Researcher: The target is probable ubiquitin carboxyl-terminal hydrolase FAF-X, in the segment shown here.

Target sequence: MVFNPCNKFHTFNSNQQSISVPVNSNIADDEIFARPIDYYKNQRGWLVDLINLFGSMGGFQILLERFQNKSTLTIPVIFALIRPFGQVHEYLTLPTILKYFMPILEIVPEILENLTDEELKKEAKNESKNDAISVIIKSCKLLAARVPHQEDTVKQLEIFRLKIILR

Starting nanobody, numbered sequentially along the chain: QVQLVETGGGSVQAGDSLTLSCAASERLSSFVYMGWYRQVPGKEREPVAALYLVSGRTNYADSVEGRFTISRDNAKNTMYLRMSSLKPEDTAVYYCAAIGEDSPDDDPYYWGQGTQVTVSS

Co-folded model of the target and the binder:
């Protein structure tokens, strides 16, 4: 069952007058989502519209290139790139996750484990559940749970999440 | 459309080694995932080994870690499962699976027909 009623949509500003971005590579709407985009527009709200626009502009290929370059992945960058896709993880197709998100899912636990205490204080000092590290962990867990044989990644992220909470 | 054919199954003794092959009808570069699963009659298919083709990384079930190795030969469009130190508990029908970039949205897996592995004590 890929299509569940979604009560979890968070409001995105669908009126973002987007920056015009040259598109070097595109993927079709049906490659991104498990159902035709029109189905989601009628039932899931405008967040899906924003993600579809992102895909039509070649955004997923840009994400993949960024995720494959480990040296450019700081916590703020990972947060900005991964958060929207945790919010729509149920609607992404498995090939899309495996193609575009597998590199980041494989390295995020390593990046988190290598953070210094100072970096942790900087990025996880927010008392709410919405600090950058907490959101990265949640988003990556949700995406990784969709992928076959990624139980260890989900487990590692949950252990790290508990470690942060108990600090 | 995509065809996967497993070969290499058979009957062996505990402690023996066996290598399974999964020949694909397309280049392996057209896939984003390949994996091995096994099934004992009356139970669900369980994951054995995974090959994430974009990153090249692999993963294994705890029960086979250190004994089984997944590999590939791109020139032959073939994935392998080398099984060492086989145990009677490894007796099952082994299936290869793949997910392509253009796999169907609601059922993204392509499956082989399976090959029997039987390990006698």

Structures and effects alike are computed by a structure prediction model, and no binding has been measured.

The first variant carries the edit D102Y, in the binder's CDR3. In the parent sequence, D102 has no steady contact with the target. What does a large aromatic side chain do there?

Modeller: Predicted binding is unchanged, so D102 stays. In the model, Y102 only grazes the target's P95. The binder also shifts on the surface, and its Y33 loses both its packing on the target's H149 and its hydrogen bond to that residue. A slight new contact set against a loss elsewhere may be why the edit brings no net gain.

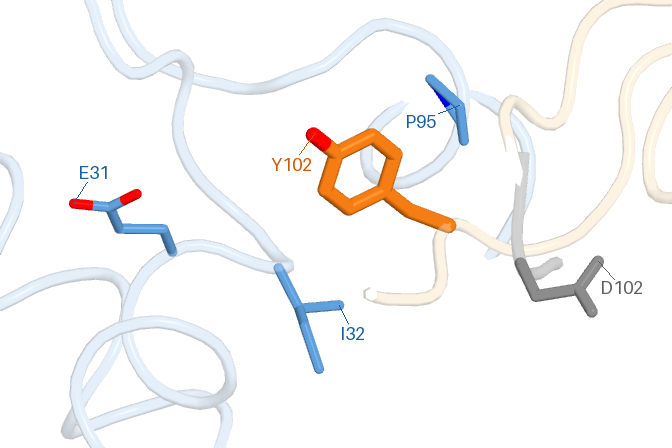
D102Y in close-up, with the old side chain in gray, the new one in orange and the target's E31, I32 and P95 in blue. Dashes in these pictures mark polar contacts in a single prediction; the discussion ignores those that don't recur across predictions.

Researcher: Next is Y109N, near the end of CDR3. The binder's Y109 packs against L94 of the target. How does asparagine fare in its place?

Modeller: The modelled interaction gets much weaker, and the parent sequence is kept. The model no longer settles on a placement it is confident in, so there are no new contacts to interpret. A likely reason is that asparagine is smaller and more polar than tyrosine, and so a poorer partner for a leucine.

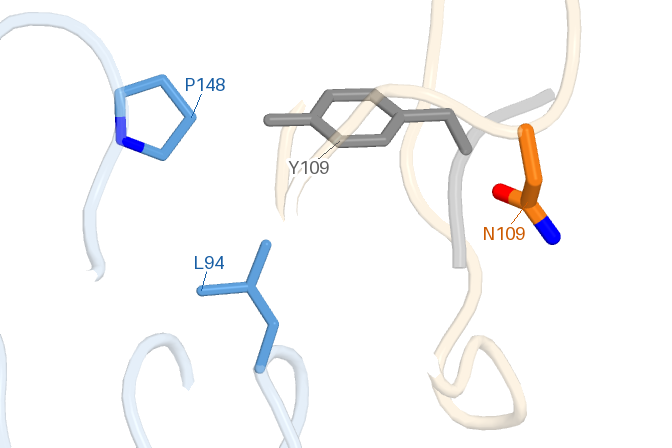
Y109N in close-up, with the target's L94 and P148.

Researcher: At the same position, Y109H puts in a side chain that still has an aromatic ring. The contact at stake is again the one with the target's L94. Does histidine behave differently from asparagine?

Modeller: No, predicted binding is again greatly reduced, and Y109 remains. Here too the model gives no reliable pose. Histidine keeps a ring, but a smaller and more polar one. Taken with the asparagine variant, this suggests that the size and greasy character of tyrosine matter here, and not just the presence of a ring.

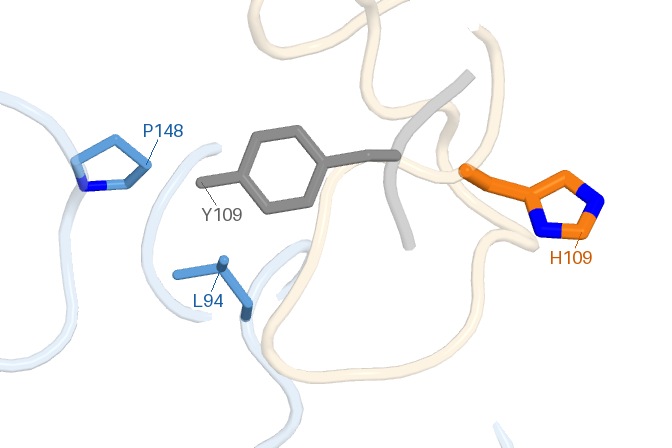
Y109H in close-up, with the target's L94 and P148.

Researcher: Now to CDR2 and the edit S55H. The binder's S55 makes a hydrogen bond to the target's E106. What happens with the bulkier histidine?

Modeller: The modelled interaction gets weaker, by a clear margin though not a drastic one, and S55 is retained. H55 now lies against the target's M102 and P103, but the hydrogen bond to E106 is gone. The likely reading is that the added packing doesn't make up for the lost polar contact.

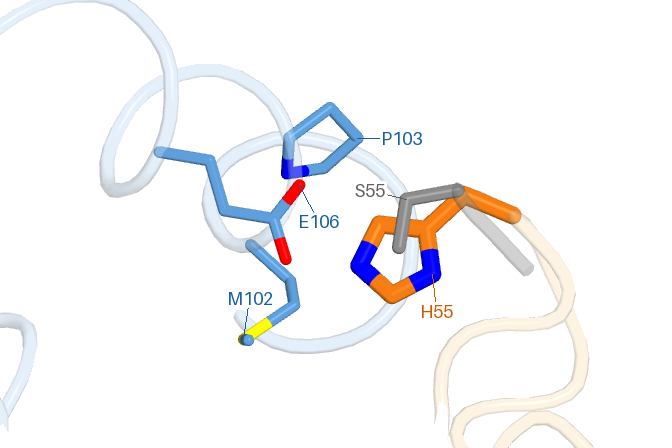
S55H in close-up, with the target's M102, P103 and E106.

Researcher: In CDR1, the edit is Y33E. The binder's Y33 packs on the target's L98, P148 and H149, and it also hydrogen-bonds to H149. What does swapping the aromatic ring for a negative charge do?

Modeller: Predicted binding is reduced by a large amount, and Y33 stays in place. The variant has no confident pose from which to read contacts for E33. Glutamate offers a charge where tyrosine offered a broad ring, and that probably suits neighbors like L98 and P148 badly.

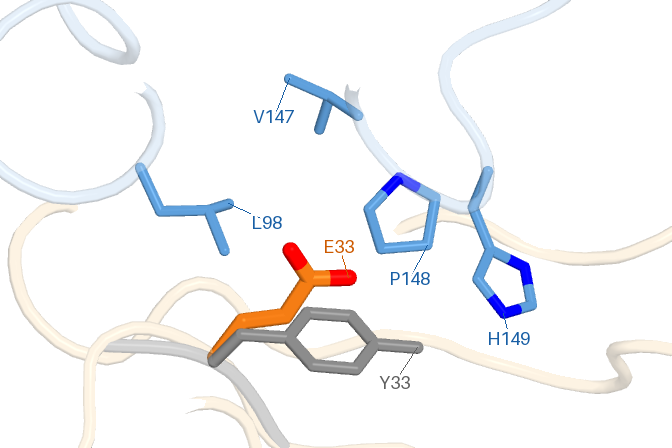
Y33E laid onto the earlier design's pose, with the target's L98, V147, P148 and H149.

Researcher: The next variant has A50L, at the start of CDR2. The binder's A50 is a small residue resting against the target's H149. Does a larger hydrophobic side chain help or hurt?

Modeller: It hurts. The modelled interaction becomes far weaker, and alanine is kept. The prediction doesn't converge on a trustworthy arrangement, so what L50 would touch can't be said. Since the change is mainly one of size, the likeliest explanation is that there is little spare room between this position and the target.

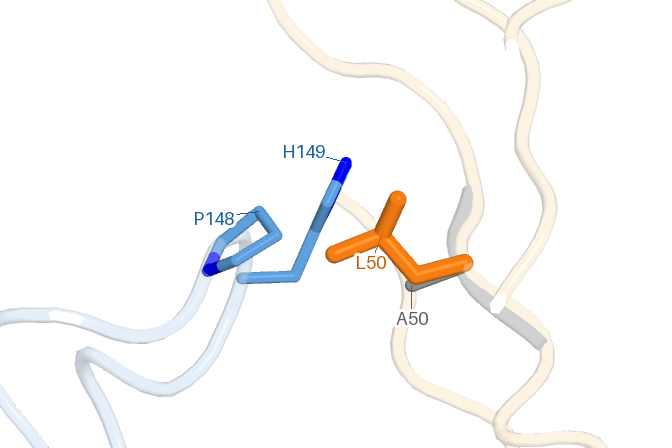
A50L laid onto the earlier design's pose, with the target's P148 and H149.

Researcher: Y52W is also in CDR2. The binder's Y52 has many contacts: it packs on the target's L98, M102, V147 and Q150, its side chain hydrogen-bonds to the backbone of P148 and H149, and it makes another hydrogen bond to Q150. Can tryptophan take over?

Modeller: Not according to the prediction, which shows a large loss, so Y52 is left alone. No dependable pose comes out for W52. Tryptophan is also a big aromatic residue, but it is bulkier and lacks tyrosine's hydroxyl group, so it may be unable to replace this mix of packing and hydrogen bonds.

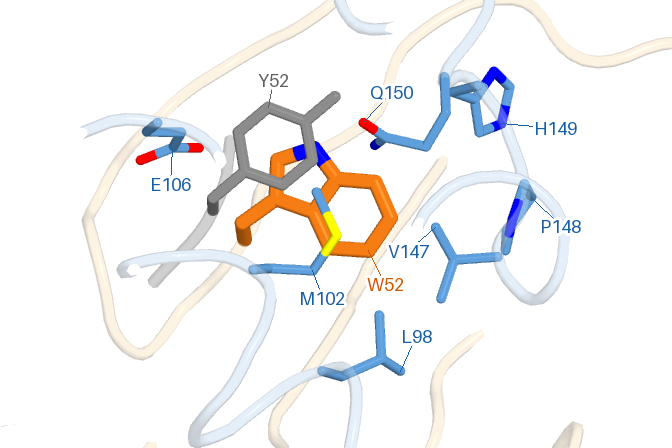
Y52W in close-up, with the target's L98, M102, E106, V147, P148, H149 and Q150.

Researcher: Y52T tries the reverse at that position: threonine has a hydroxyl but no ring. The same set of contacts is at stake. What is the result?

Modeller: Predicted binding again falls steeply, and the parent sequence doesn't change. As with tryptophan, the model finds no confident placement. Threonine is probably too small to cover the surface that tyrosine covers. Side by side, the two variants suggest that neither a large ring alone nor a hydroxyl alone is enough at position 52.

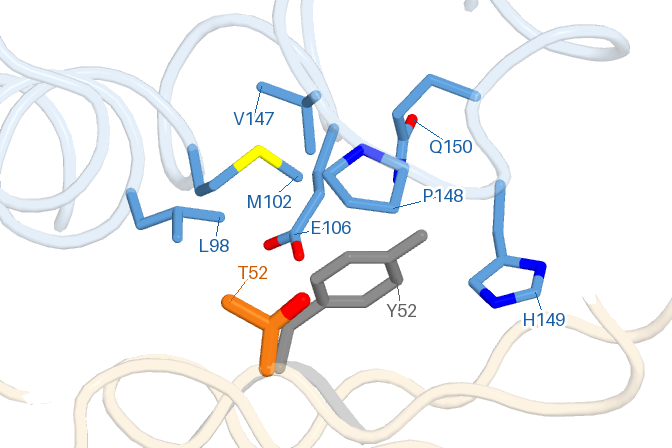
Y52T in close-up, with the target's L98, M102, E106, V147, P148, H149 and Q150.

Researcher: R57S is the next edit in CDR2. The binder's R57 packs against the target's E106. Serine is much shorter and has no charge. How does it do?

Modeller: Predicted binding is improved, and R57S is carried forward into the parent sequence. S57 forms a hydrogen bond to the target's E106, where the arginine is modelled as packing only. A small polar side chain may therefore suit this spot better than a long charged one, even though arginine's charge is opposite to glutamate's. One less welcome change appears elsewhere: the binder's D102 now sits near the target's E31, and both are negative.

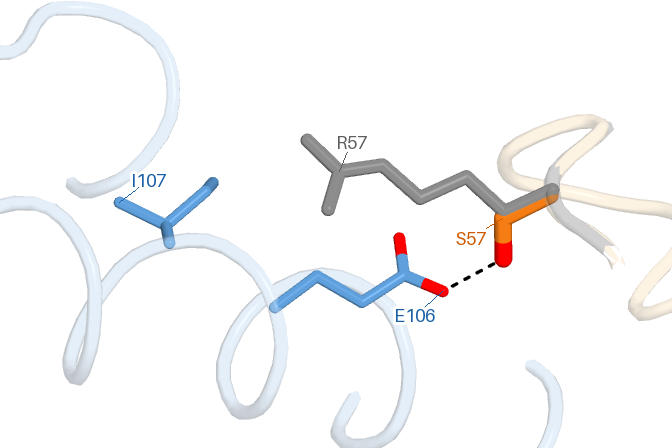
R57S in close-up, with the target's E106 and I107.

Researcher: That leads back to position 102, with D102S on the new parent sequence. The binder's D102 has only that like-charge proximity to the target's E31. What follows when the charge is removed?

Modeller: The modelled interaction gets much weaker, and D102 is kept. S102 just brushes the target's T93 and P95, and the binder shifts on the surface. On charge alone, losing a negative group near E31 ought to help, so the contacts don't explain this result.

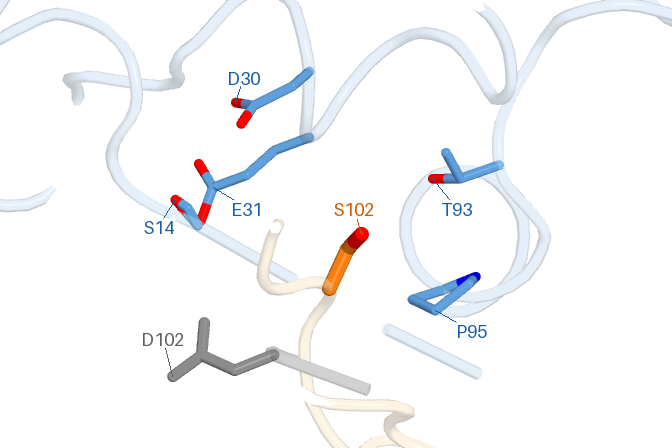
D102S, with the old binder laid onto the new pose, and the target's S14, D30, E31, T93 and P95.

Researcher: Still in CDR3, the edit is P108Y. In the parent sequence, the binder's P108 makes only a light contact with the target's L94. Does a large aromatic residue find more to hold?

Modeller: It doesn't, and predicted binding drops sharply, so proline remains. Y108 has no more than a marginal contact, now with the target's P95. The pose moves as well: D105 of the binder loses its packing on the target's A34, and D102 is no longer close to E31. Tyrosine's extra bulk may push the loop out of its place.

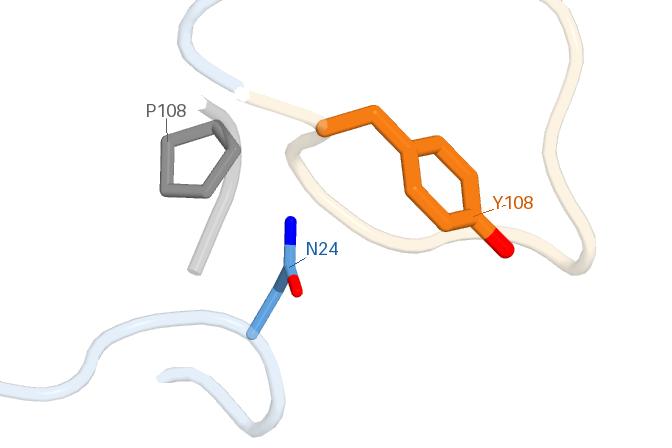
P108Y, with the old binder laid onto the new pose, and the target's N24.

Researcher: D106E keeps the negative charge and lengthens the side chain slightly. The binder's D106 has no steady contact with the target. Does such a modest edit register at all?

Modeller: It does: the modelled interaction gets stronger, and D106E joins R57S in the parent sequence. Yet the new glutamate has no steady target contact either. The binder's D102 is no longer near the target's E31, but D105 also gives up its packing on A34. The P108Y variant shows both of those changes and does far worse, so they can't account for the gain. The contacts leave it unexplained.

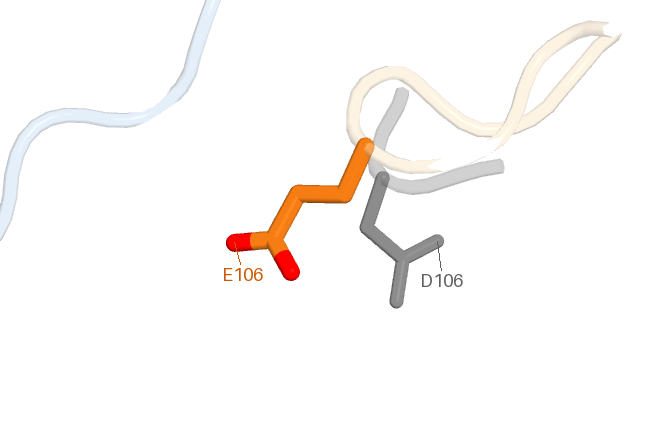
D106E, with the old binder laid onto the new pose and no target residue close enough to be drawn.

Researcher: Back in CDR2, V54T swaps a hydrophobic side chain for one of similar size with a hydroxyl. The binder's V54 packs on the target's L64 and K99. What changes?

Modeller: The modelled interaction gets weaker, plainly but not drastically, and valine stays. T54 keeps the packing on L64 and K99, and its side chain adds hydrogen bonds to the backbone of the target's L98 and K99. By contacts alone this looks like a gain, so they don't explain the loss.

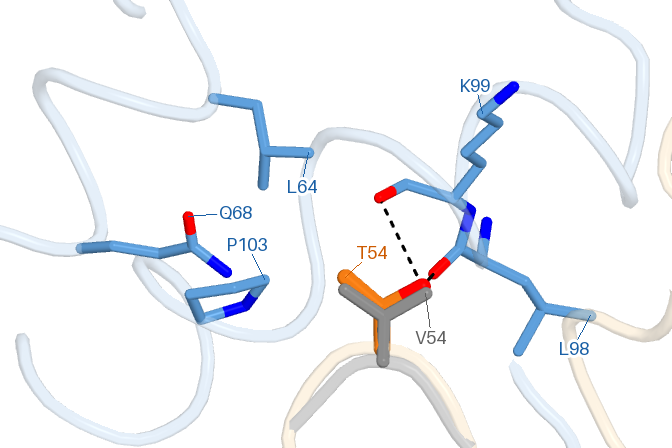
V54T, with the old binder laid onto the new pose, and the target's L64, Q68, L98, K99 and P103.

Researcher: S55T returns to the position where histidine was tried. The binder's S55 hydrogen-bonds to the target's E106. What does threonine do?

Modeller: Predicted binding is improved, and S55T is carried forward with R57S and D106E. T55 keeps the hydrogen bond to E106 and also packs on the target's M102, P103 and E106. Threonine has serine's hydroxyl plus an extra methyl group, which probably lets it do both jobs, whereas histidine gains packing but loses the hydrogen bond. The one contact lost elsewhere is the binder's V32 against the target's P95.

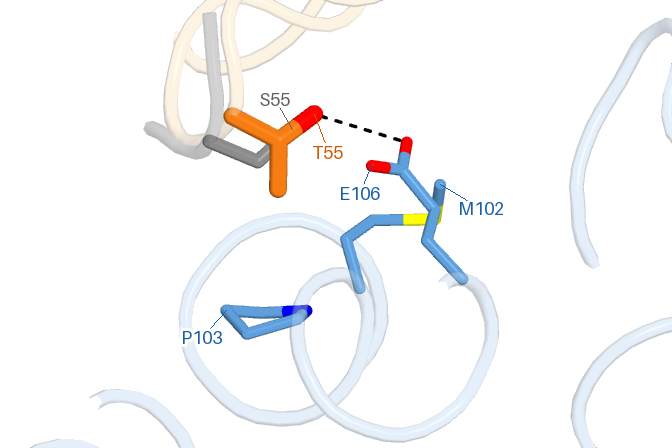
S55T in close-up, with the target's M102, P103 and E106.

Researcher: And D107N, in CDR3? The binder's D107 has no steady contact with the target, and this edit removes its negative charge while barely altering its size.

Modeller: Predicted binding is unchanged, and D107 stays. N107 has no steady contact either, which fits a position where the side chain matters little to the modelled interface.

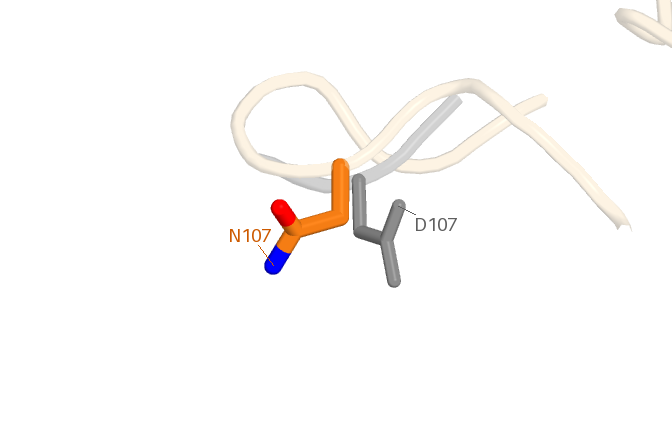
D107N in close-up, with no target residue near enough to be drawn.

Researcher: Which sequence is the overall best, then?

Modeller: It is the parent sequence as it now stands, with R57S, D106E and S55T. Its modelled interaction is much stronger than that of the starting nanobody, and its predicted interface is a confident one.

Best predicted nanobody: QVQLVETGGGSVQAGDSLTLSCAASERLSSFVYMGWYRQVPGKEREPVAALYLVTGSTNYADSVEGRFTISRDNAKNTMYLRMSSLKPEDTAVYYCAAIGEDSPDEDPYYWGQGTQVTVSS

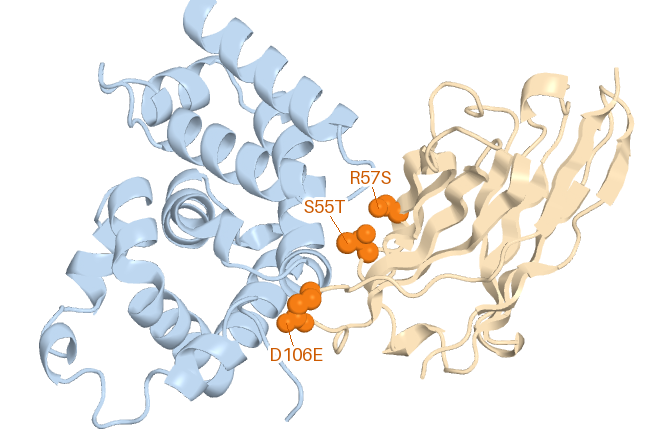
The whole final complex, with the target in pale blue, the binder in pale orange, and the side chains that differ from the start, T55, S57 and E106, as orange spheres.

Researcher: What does this target want from a binder?

Modeller: The predictions favor tyrosine at position 52, where its ring packs on the target's L98, M102, V147 and Q150 while its side chain hydrogen-bonds to Q150 and to the backbone of P148 and H149. Tryptophan and threonine both fail there. They also favor tyrosine over glutamate at 33, beside L98 and P148, and tyrosine over asparagine or histidine at 109. That last preference was tested only in the starting sequence, and the final model shows no Y109 contact.

Near the target's E106, short side chains with a hydroxyl do best: threonine at 55 and serine at 57. Position 50, against H149, favors small alanine over leucine. Position 54 favors valine over threonine, and 108 favors proline over tyrosine, though the reason at 54 is unclear.

Other contacts look useful but were never tested by an edit: the binder's I99 on the target's L94, P95 and L98, and E101 in a salt bridge with K99.

What to avoid is extra bulk at 50 or 108, a charge in place of the ring at 33, and the loss of the polar contact with E106 at 55. More caution is due in the rest of CDR3. The gain from glutamate at 106 has no visible cause, and position 102 tolerates tyrosine in the starting sequence but not serine after R57S, so neither supports a general rule.